# A minibinder for ribosomal protein bL19

The target was large ribosomal subunit protein bL19 from Clostridium beijerinckii.

Target sequence: MNEIIRAIEAEQIRTDLPKFAIGDTIKVYVKIQEGNKERVQMFEGTVIKKQNGGLRETFTVRRVAYGTGVERTFPMNAPIIDKIEIARKGKVRRAKLYYLRDRVGKSAKVKELLTR

Starting binder sequence: KEELLRELIEYLTRENAEAYRSFFDANSPPSSSSYDYGDDDDDFDRLLMKQMAEHYAQRLIKNIKKAIKYLQ

Structure prediction before any mutation:
């Protein structure tokens, strides 16, 4: 049982995408079908989460559009993804990612320094 | 062997449903912007969800066919 499942899942794992990490800004190019035609639409944002592993791996990308945060979760291995480009490598270390999630307001960085 | 095929189909069906549900739940919150009037992004979200639903349906069929092929 497990050998056959592993074979089926291994055939579906993509190896053509760049390896990116949480904190990186990436461009996700998604193939959208409109009737009989395909177009590619790009979603650019910062990787904030990666979940699961193997075939079920997903990642979440966040960007701000017109003052509203937009998050989209994509399956890593889905064929709908045309390609991924790394626009910026993350400059934020892991400790600062906790800091961003805490969201103590606009002065969170300065507040952390001042509260010492 | 027939029991093995049945177990494989049950596993593949459950795994596929769980993967789709996880994708759907992650994208369900009103993070898709219904407030963006005149923006093509509303069509993008709708089309994305539709295409991923179709993808997971086709994925299941493909996986079941592969399981049958492996047992022949």
């Amino acid at each position: 049982m497990n050998e056959i499942i592993r074979a089926i899942e291994a055939e579906q794992i993509r190896t053509d995408l760049p390896k990116f990490a949480i904190g990186d800004t990436i461009k996700v190019y998604v193939k959208i079908q409109e009737g009989n035609k395909e177009r590619v639409q790009m979603f650019e944002g910062t990787v904030i989460k990666k979940q699961n592993g193997g075939l079920r791996e997903t990642f979440t990308v966040r960007r701000v559009a017109y003052g509203t945060g937009v998050e989209r979760t994509f399956p890593m291995n889905a064929p709908i993804i045309d390609k991924i480009e790394i626009a910026r490598k993350g400059k934020v270390r892991r400790a600062k990612l906790y800091y961003l999630r805490d969201r103590v307001g606009k002065s969170a960085k300065v507040k952390e320094l001042l509260t010492r | 062997k027939e029991e093995l095929l049945r177990e494989l189909i049950e596993y593949l069906t459950r795994e596929n449903a769980e993967a789709y549900r996880s994708f759907f739940d992650a994208n369900s919150p009103p993070s898709s912007s219904s407030y963006d009037y005149g923006d093509d992004d509303d069509d993008f979200d709708r089309l994305l969800m539709k295409q991923m639903a179709e993808h997971y349906a086709q994925r299941l069929i493909k996986n079941i066919k592969k399981a049958i092929k492996y047992l022949q």

All structures and changes in binding described here were predicted by computation, not measured.

## Contacts with the target's N-terminal helix and Pro79 loop

The first trial changed His55 to Leu and Tyr70 to Lys, both in the binder's second helix, and ranked about level with the starting design. His55 had rested on target Pro79, whereas the leucine met neighbouring Ile80. Lys70 kept the tyrosine's contacts with Ile4, Ala7 and Ile8 in the target's N-terminal helix, and replaced a hydrogen bond to target Glu11 with a salt bridge. Neither substitution was kept.

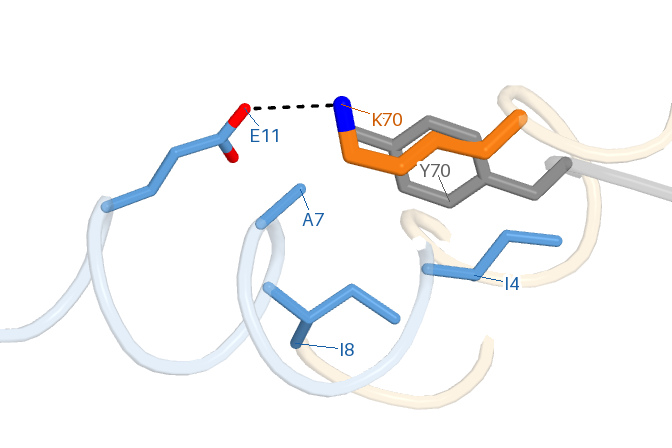
Binder Tyr70 to Lys beside target Ile4, Ala7, Ile8 and Glu11, with the old side chain gray, the new one orange and the target's residues blue. Dashes in these pictures mark polar contacts in a single prediction; a bond that most other predictions lack is treated as absent in the text.

Trial 2 made a single substitution, His55 to Phe, which left the ranking essentially unchanged. The new ring lay against target Ala78 as well as Pro79, but this wider nonpolar contact brought no evident advantage, and His55 stayed.

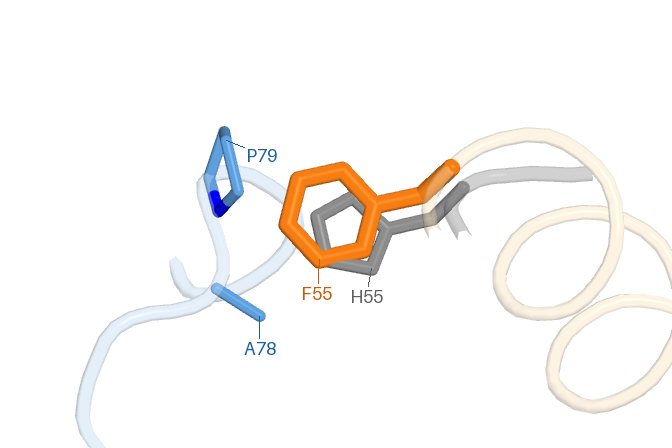
Binder His55 to Phe beside target Ala78 and Pro79.

## Target Arg72 and the ends of the binder

In trial 3, Tyr11 to His and Leu48 to Lys were together predicted to impair binding. His11 touched target Ile5, as the tyrosine had. Leu48 had sat at the edge of a nonpolar patch formed by target Val30, Ile32 and Ile80, and the lysine put a positive charge near target Arg72. Repulsion beside a hydrophobic surface was a plausible cause, although the two substitutions were not tested separately. Both were discarded.

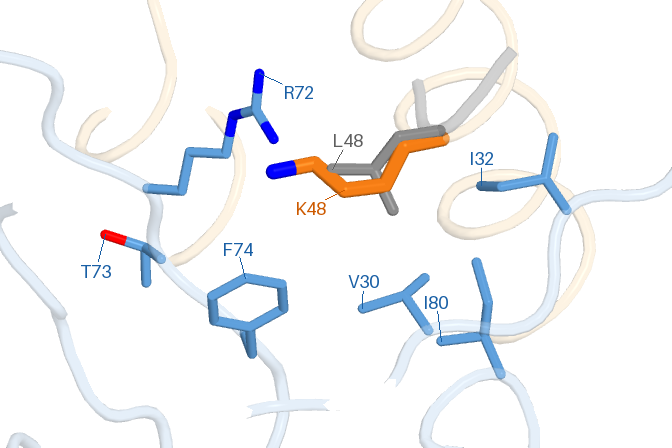
Binder Leu48 to Lys among target Val30, Ile32, Arg72, Thr73, Phe74 and Ile80.

Asp45 to Arg, in trial 4, ranked much the same as the starting design and was not retained. It replaced a salt bridge to target Arg72 with two positive charges close together. New contacts elsewhere, including those of binder Leu48 with target Arg72 and Ile80, may have compensated, or the bridge may have contributed little.

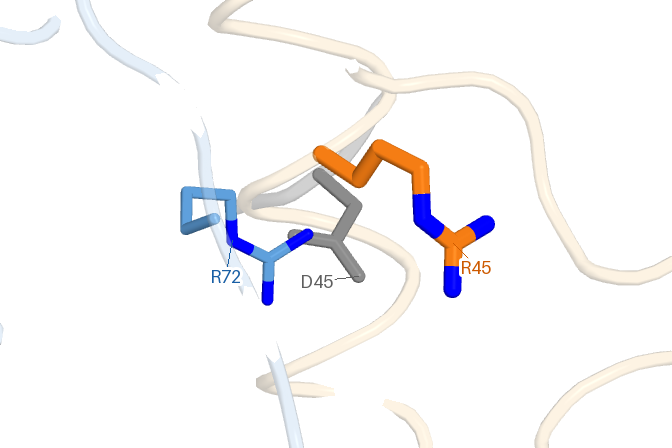
Binder Asp45 to Arg beside target Arg72.

Trial 5 combined Lys66 to Tyr with Leu71 to Phe, and predicted binding hardly moved. Tyr66 gave up the lysine's salt bridge to target Glu11, but still lay against that residue and target Ile8, and also reached Ala7. Phe71 met target Ile4, like the leucine before it. The larger rings offered no net benefit and were dropped.

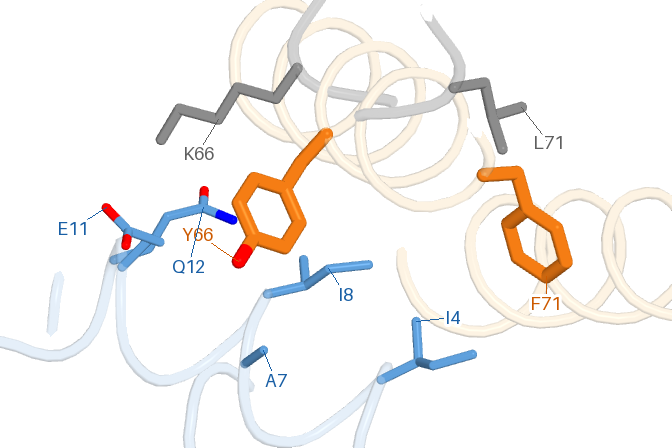
Binder Lys66 to Tyr and Leu71 to Phe along target Ile4, Ala7, Ile8, Glu11 and Gln12.

With Ser22 to Asn and Asp45 to Glu, trial 6 ranked neither clearly higher nor lower. Asn22 lost the serine's faint contact with target Asn52, and Glu45 only grazed target Arg72. The aspartate's salt bridge again appeared dispensable, and the starting sequence remained the best design so far.

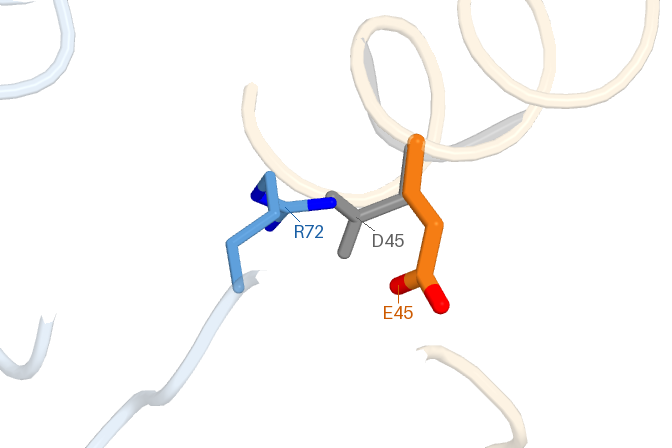
Binder Asp45 to Glu beside target Arg72.

Trial 7 changed Leu4 to Glu, Leu8 to Ile and Asp45 to Phe, and ranked slightly better. In the binder's first helix, Glu4 lost the leucine's contact with target Met1 and only brushed target Ile4. Binder Leu8 had touched target Met1, Ile4 and Ile5, of which the isoleucine kept only Ile4. Phe45 lay against target Arg72 in place of the salt bridge. An aromatic face can pair favorably with arginine, but the contacts did not clearly explain the small gain, and no single substitution could be credited. All three were carried forward.

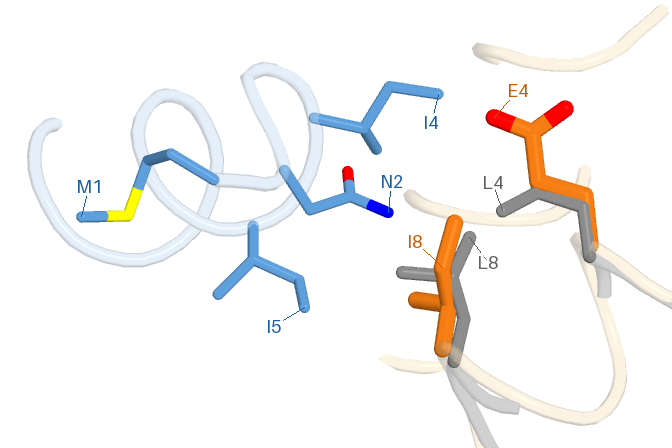
Binder Leu8 to Ile and Leu4 to Glu beside target Met1, Asn2, Ile4 and Ile5.

## The target's strands and the adjoining loop

In trial 8, Phe24 to Leu and Leu48 to Phe were predicted to improve binding slightly over the best design so far. Binder position 24 had no lasting contact with the target in either form. Leu48 had by then been resting on target Phe74, and the phenylalanine extended this contact to target Val30 and Ile80. Fuller coverage of the hydrophobic patch was the likelier explanation, consistent with the poorer result when lysine occupied this position. Both substitutions were kept.

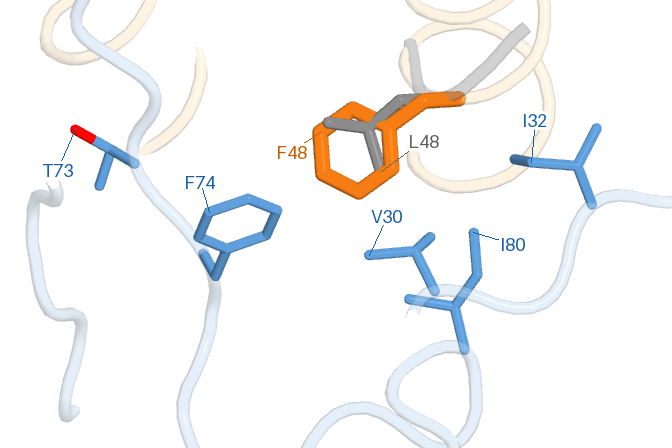
Binder Leu48 to Phe among target Val30, Ile32, Thr73, Phe74 and Ile80.

Phe45 to Asn and His55 to Phe, in trial 9, made no appreciable difference to the ranking. Asn45 scarcely reached target Arg72, but binder Phe44 and Phe48 both came into contact with it, perhaps standing in for the missing ring. Phe55 again added target Ala78 to the contact with Pro79. Neither substitution was adopted.

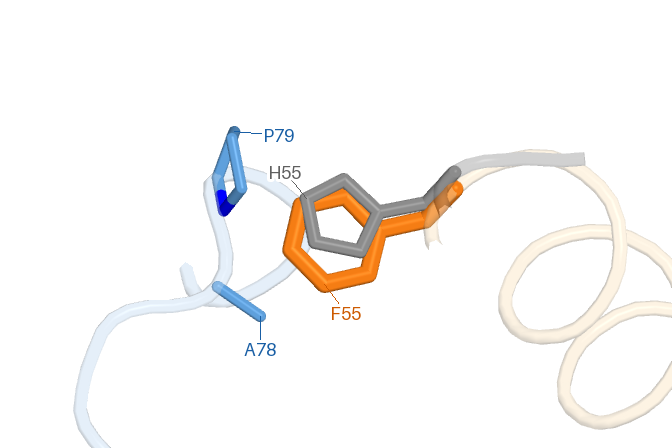
Binder His55 to Phe next to target Ala78 and Pro79.

Trial 10 brought together Asp40 to Glu, His55 to Phe and Lys62 to Arg, and ranked on a par with the best design so far. Neither acid at binder position 40 engaged the target steadily, and Phe55 simply took over the histidine's contact with target Pro79. Lys62 had lacked a regular partner, and the arginine came only marginally within reach of target Gln12. All three were set aside.

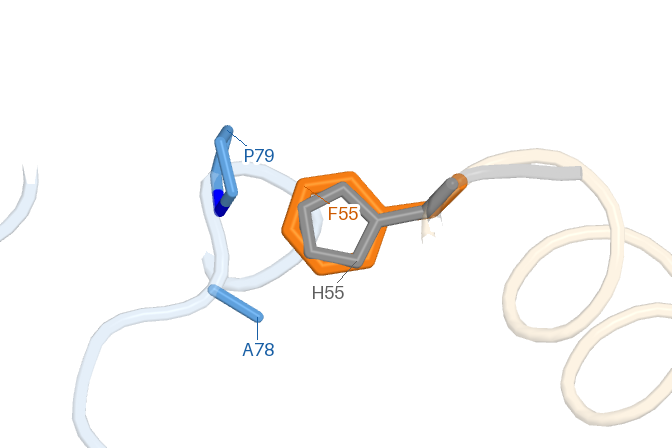
Binder His55 to Phe with target Ala78 and Pro79.

Trial 11 changed Glu4 to Thr and Gln51 to Ser, with little effect on predicted binding. Thr4 lost a hydrogen bond that the glutamate made to target Asn2 in the best design so far. Gln51 had lain against target Ile32, Gln33 and Ile80 and hydrogen-bonded to the backbone of Gln33, whereas the short serine hardly reached them. The contacts did not make clear why these losses were tolerated. Glu4 and Gln51 stayed.

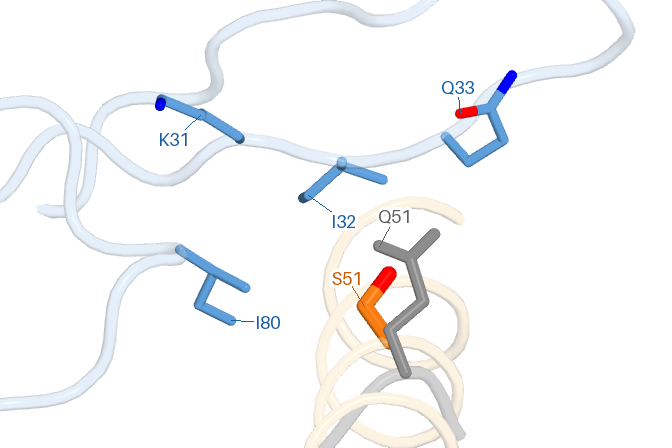
Binder Gln51 to Ser beside target Lys31, Ile32, Gln33 and Ile80.

## Charged and polar target residues along the binder's second helix

Asp43 to Arg, the only substitution in trial 12, ranked higher than the best design so far. The aspartate had made no consistent contact with the target, while the arginine formed a salt bridge with target Glu34. The gain belonged to this substitution, probably because a long, positive side chain could reach and complement an acid that aspartate could only repel. Elsewhere, binder Ser22 gained a hydrogen bond to target Asn52. Arg43 was carried forward.

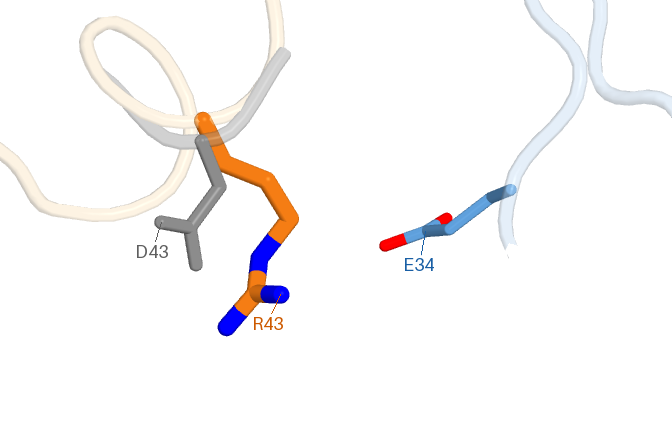
Binder Asp43 to Arg beside target Glu34.

In trial 13, Ser22 to Gln, Asp25 to Ala and Asp41 to Glu left the ranking about where it was. Gln22 preserved the hydrogen bond to target Asn52, and binder position 25 still had no stable partner on the target. Glu41 kept the aspartate's salt bridge to target Arg63 and added one to Arg72. Losses elsewhere, including the bridge between binder Glu18 and target Arg56, may have offset this. None of the three was retained.

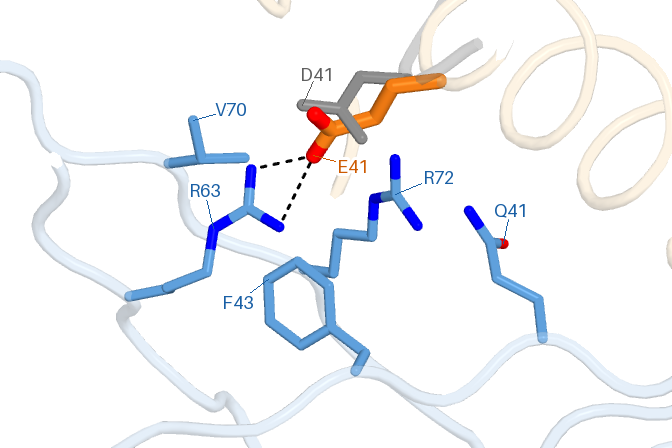
Binder Asp41 to Glu among target Gln41, Phe43, Arg63, Val70 and Arg72.

Trial 14 paired Asp41 to Glu with Lys62 to Phe and was predicted to improve binding. Glu41 bridged to target Arg63, as the aspartate had. Where Lys62 had found no steady partner, the phenylalanine settled against Glu11 and Gln12 in the target's helix. Although their tips are polar, these side chains have hydrocarbon stems that a ring can cover. This new contact was the more likely source of the gain, since Glu41 had also appeared in the preceding, neutral trial, but Phe62 was never tested alone. Both substitutions were kept.

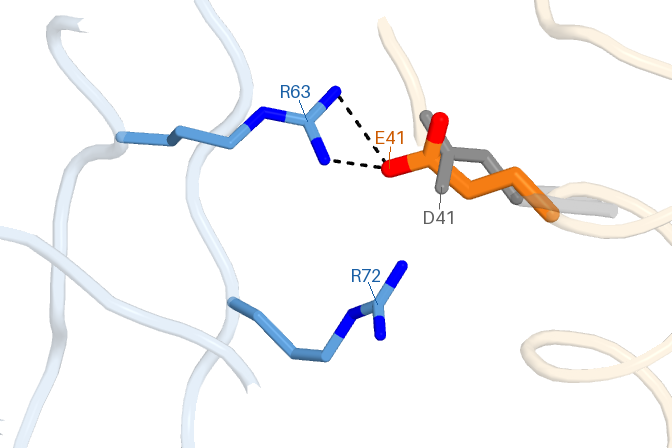
Binder Asp41 to Glu beside target Arg63 and Arg72.

## The interface as a whole

The design from trial 14 was the best overall. It carried Leu4 to Glu, Leu8 to Ile, Phe24 to Leu, Asp41 to Glu, Asp43 to Arg, Asp45 to Phe, Leu48 to Phe and Lys62 to Phe. It ranked far better than the starting design, although its interface was predicted with only moderate confidence.

Final binder sequence: KEEELREIIEYLTRENAEAYRSFLDANSPPSSSSYDYGDDEDRFFRLFMKQMAEHYAQRLIFNIKKAIKYLQ

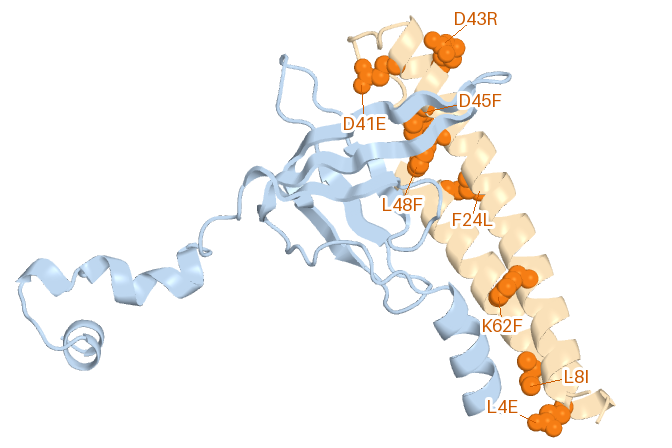
The whole final complex, with the target pale blue, the binder pale orange and the side chains that differ from the start shown as orange spheres.

The predictions favored a binder that covered two nonpolar regions of the target. On the strands and adjoining loop, an aromatic ring at binder position 48 spanned target Val30, Phe74 and Ile80, flanked by binder Phe44, Leu47 and Met52. Against the target's N-terminal helix lay binder Ile8, Tyr11, Leu12, Tyr70 and Leu71, and a ring at position 62 appeared to be a useful extension.

Around these regions, the favored design matched the target's charges. The clearest case was arginine at binder position 43, facing target Glu34. An acid at position 41 paired with target Arg63, and binder Asn27 and Gln51 hydrogen-bonded to the target's backbone, though Gln51 appeared replaceable.

The main thing to avoid, by inference from a paired substitution, was a positive charge at binder position 48. Position 45 tolerated acidic, basic, polar and aromatic side chains, and trials that made position 55 more hydrophobic or placed rings at 66 and 71 brought no predicted gain. The clearer predicted gains came when a binder position with no steady partner acquired a side chain suited to the target surface nearby.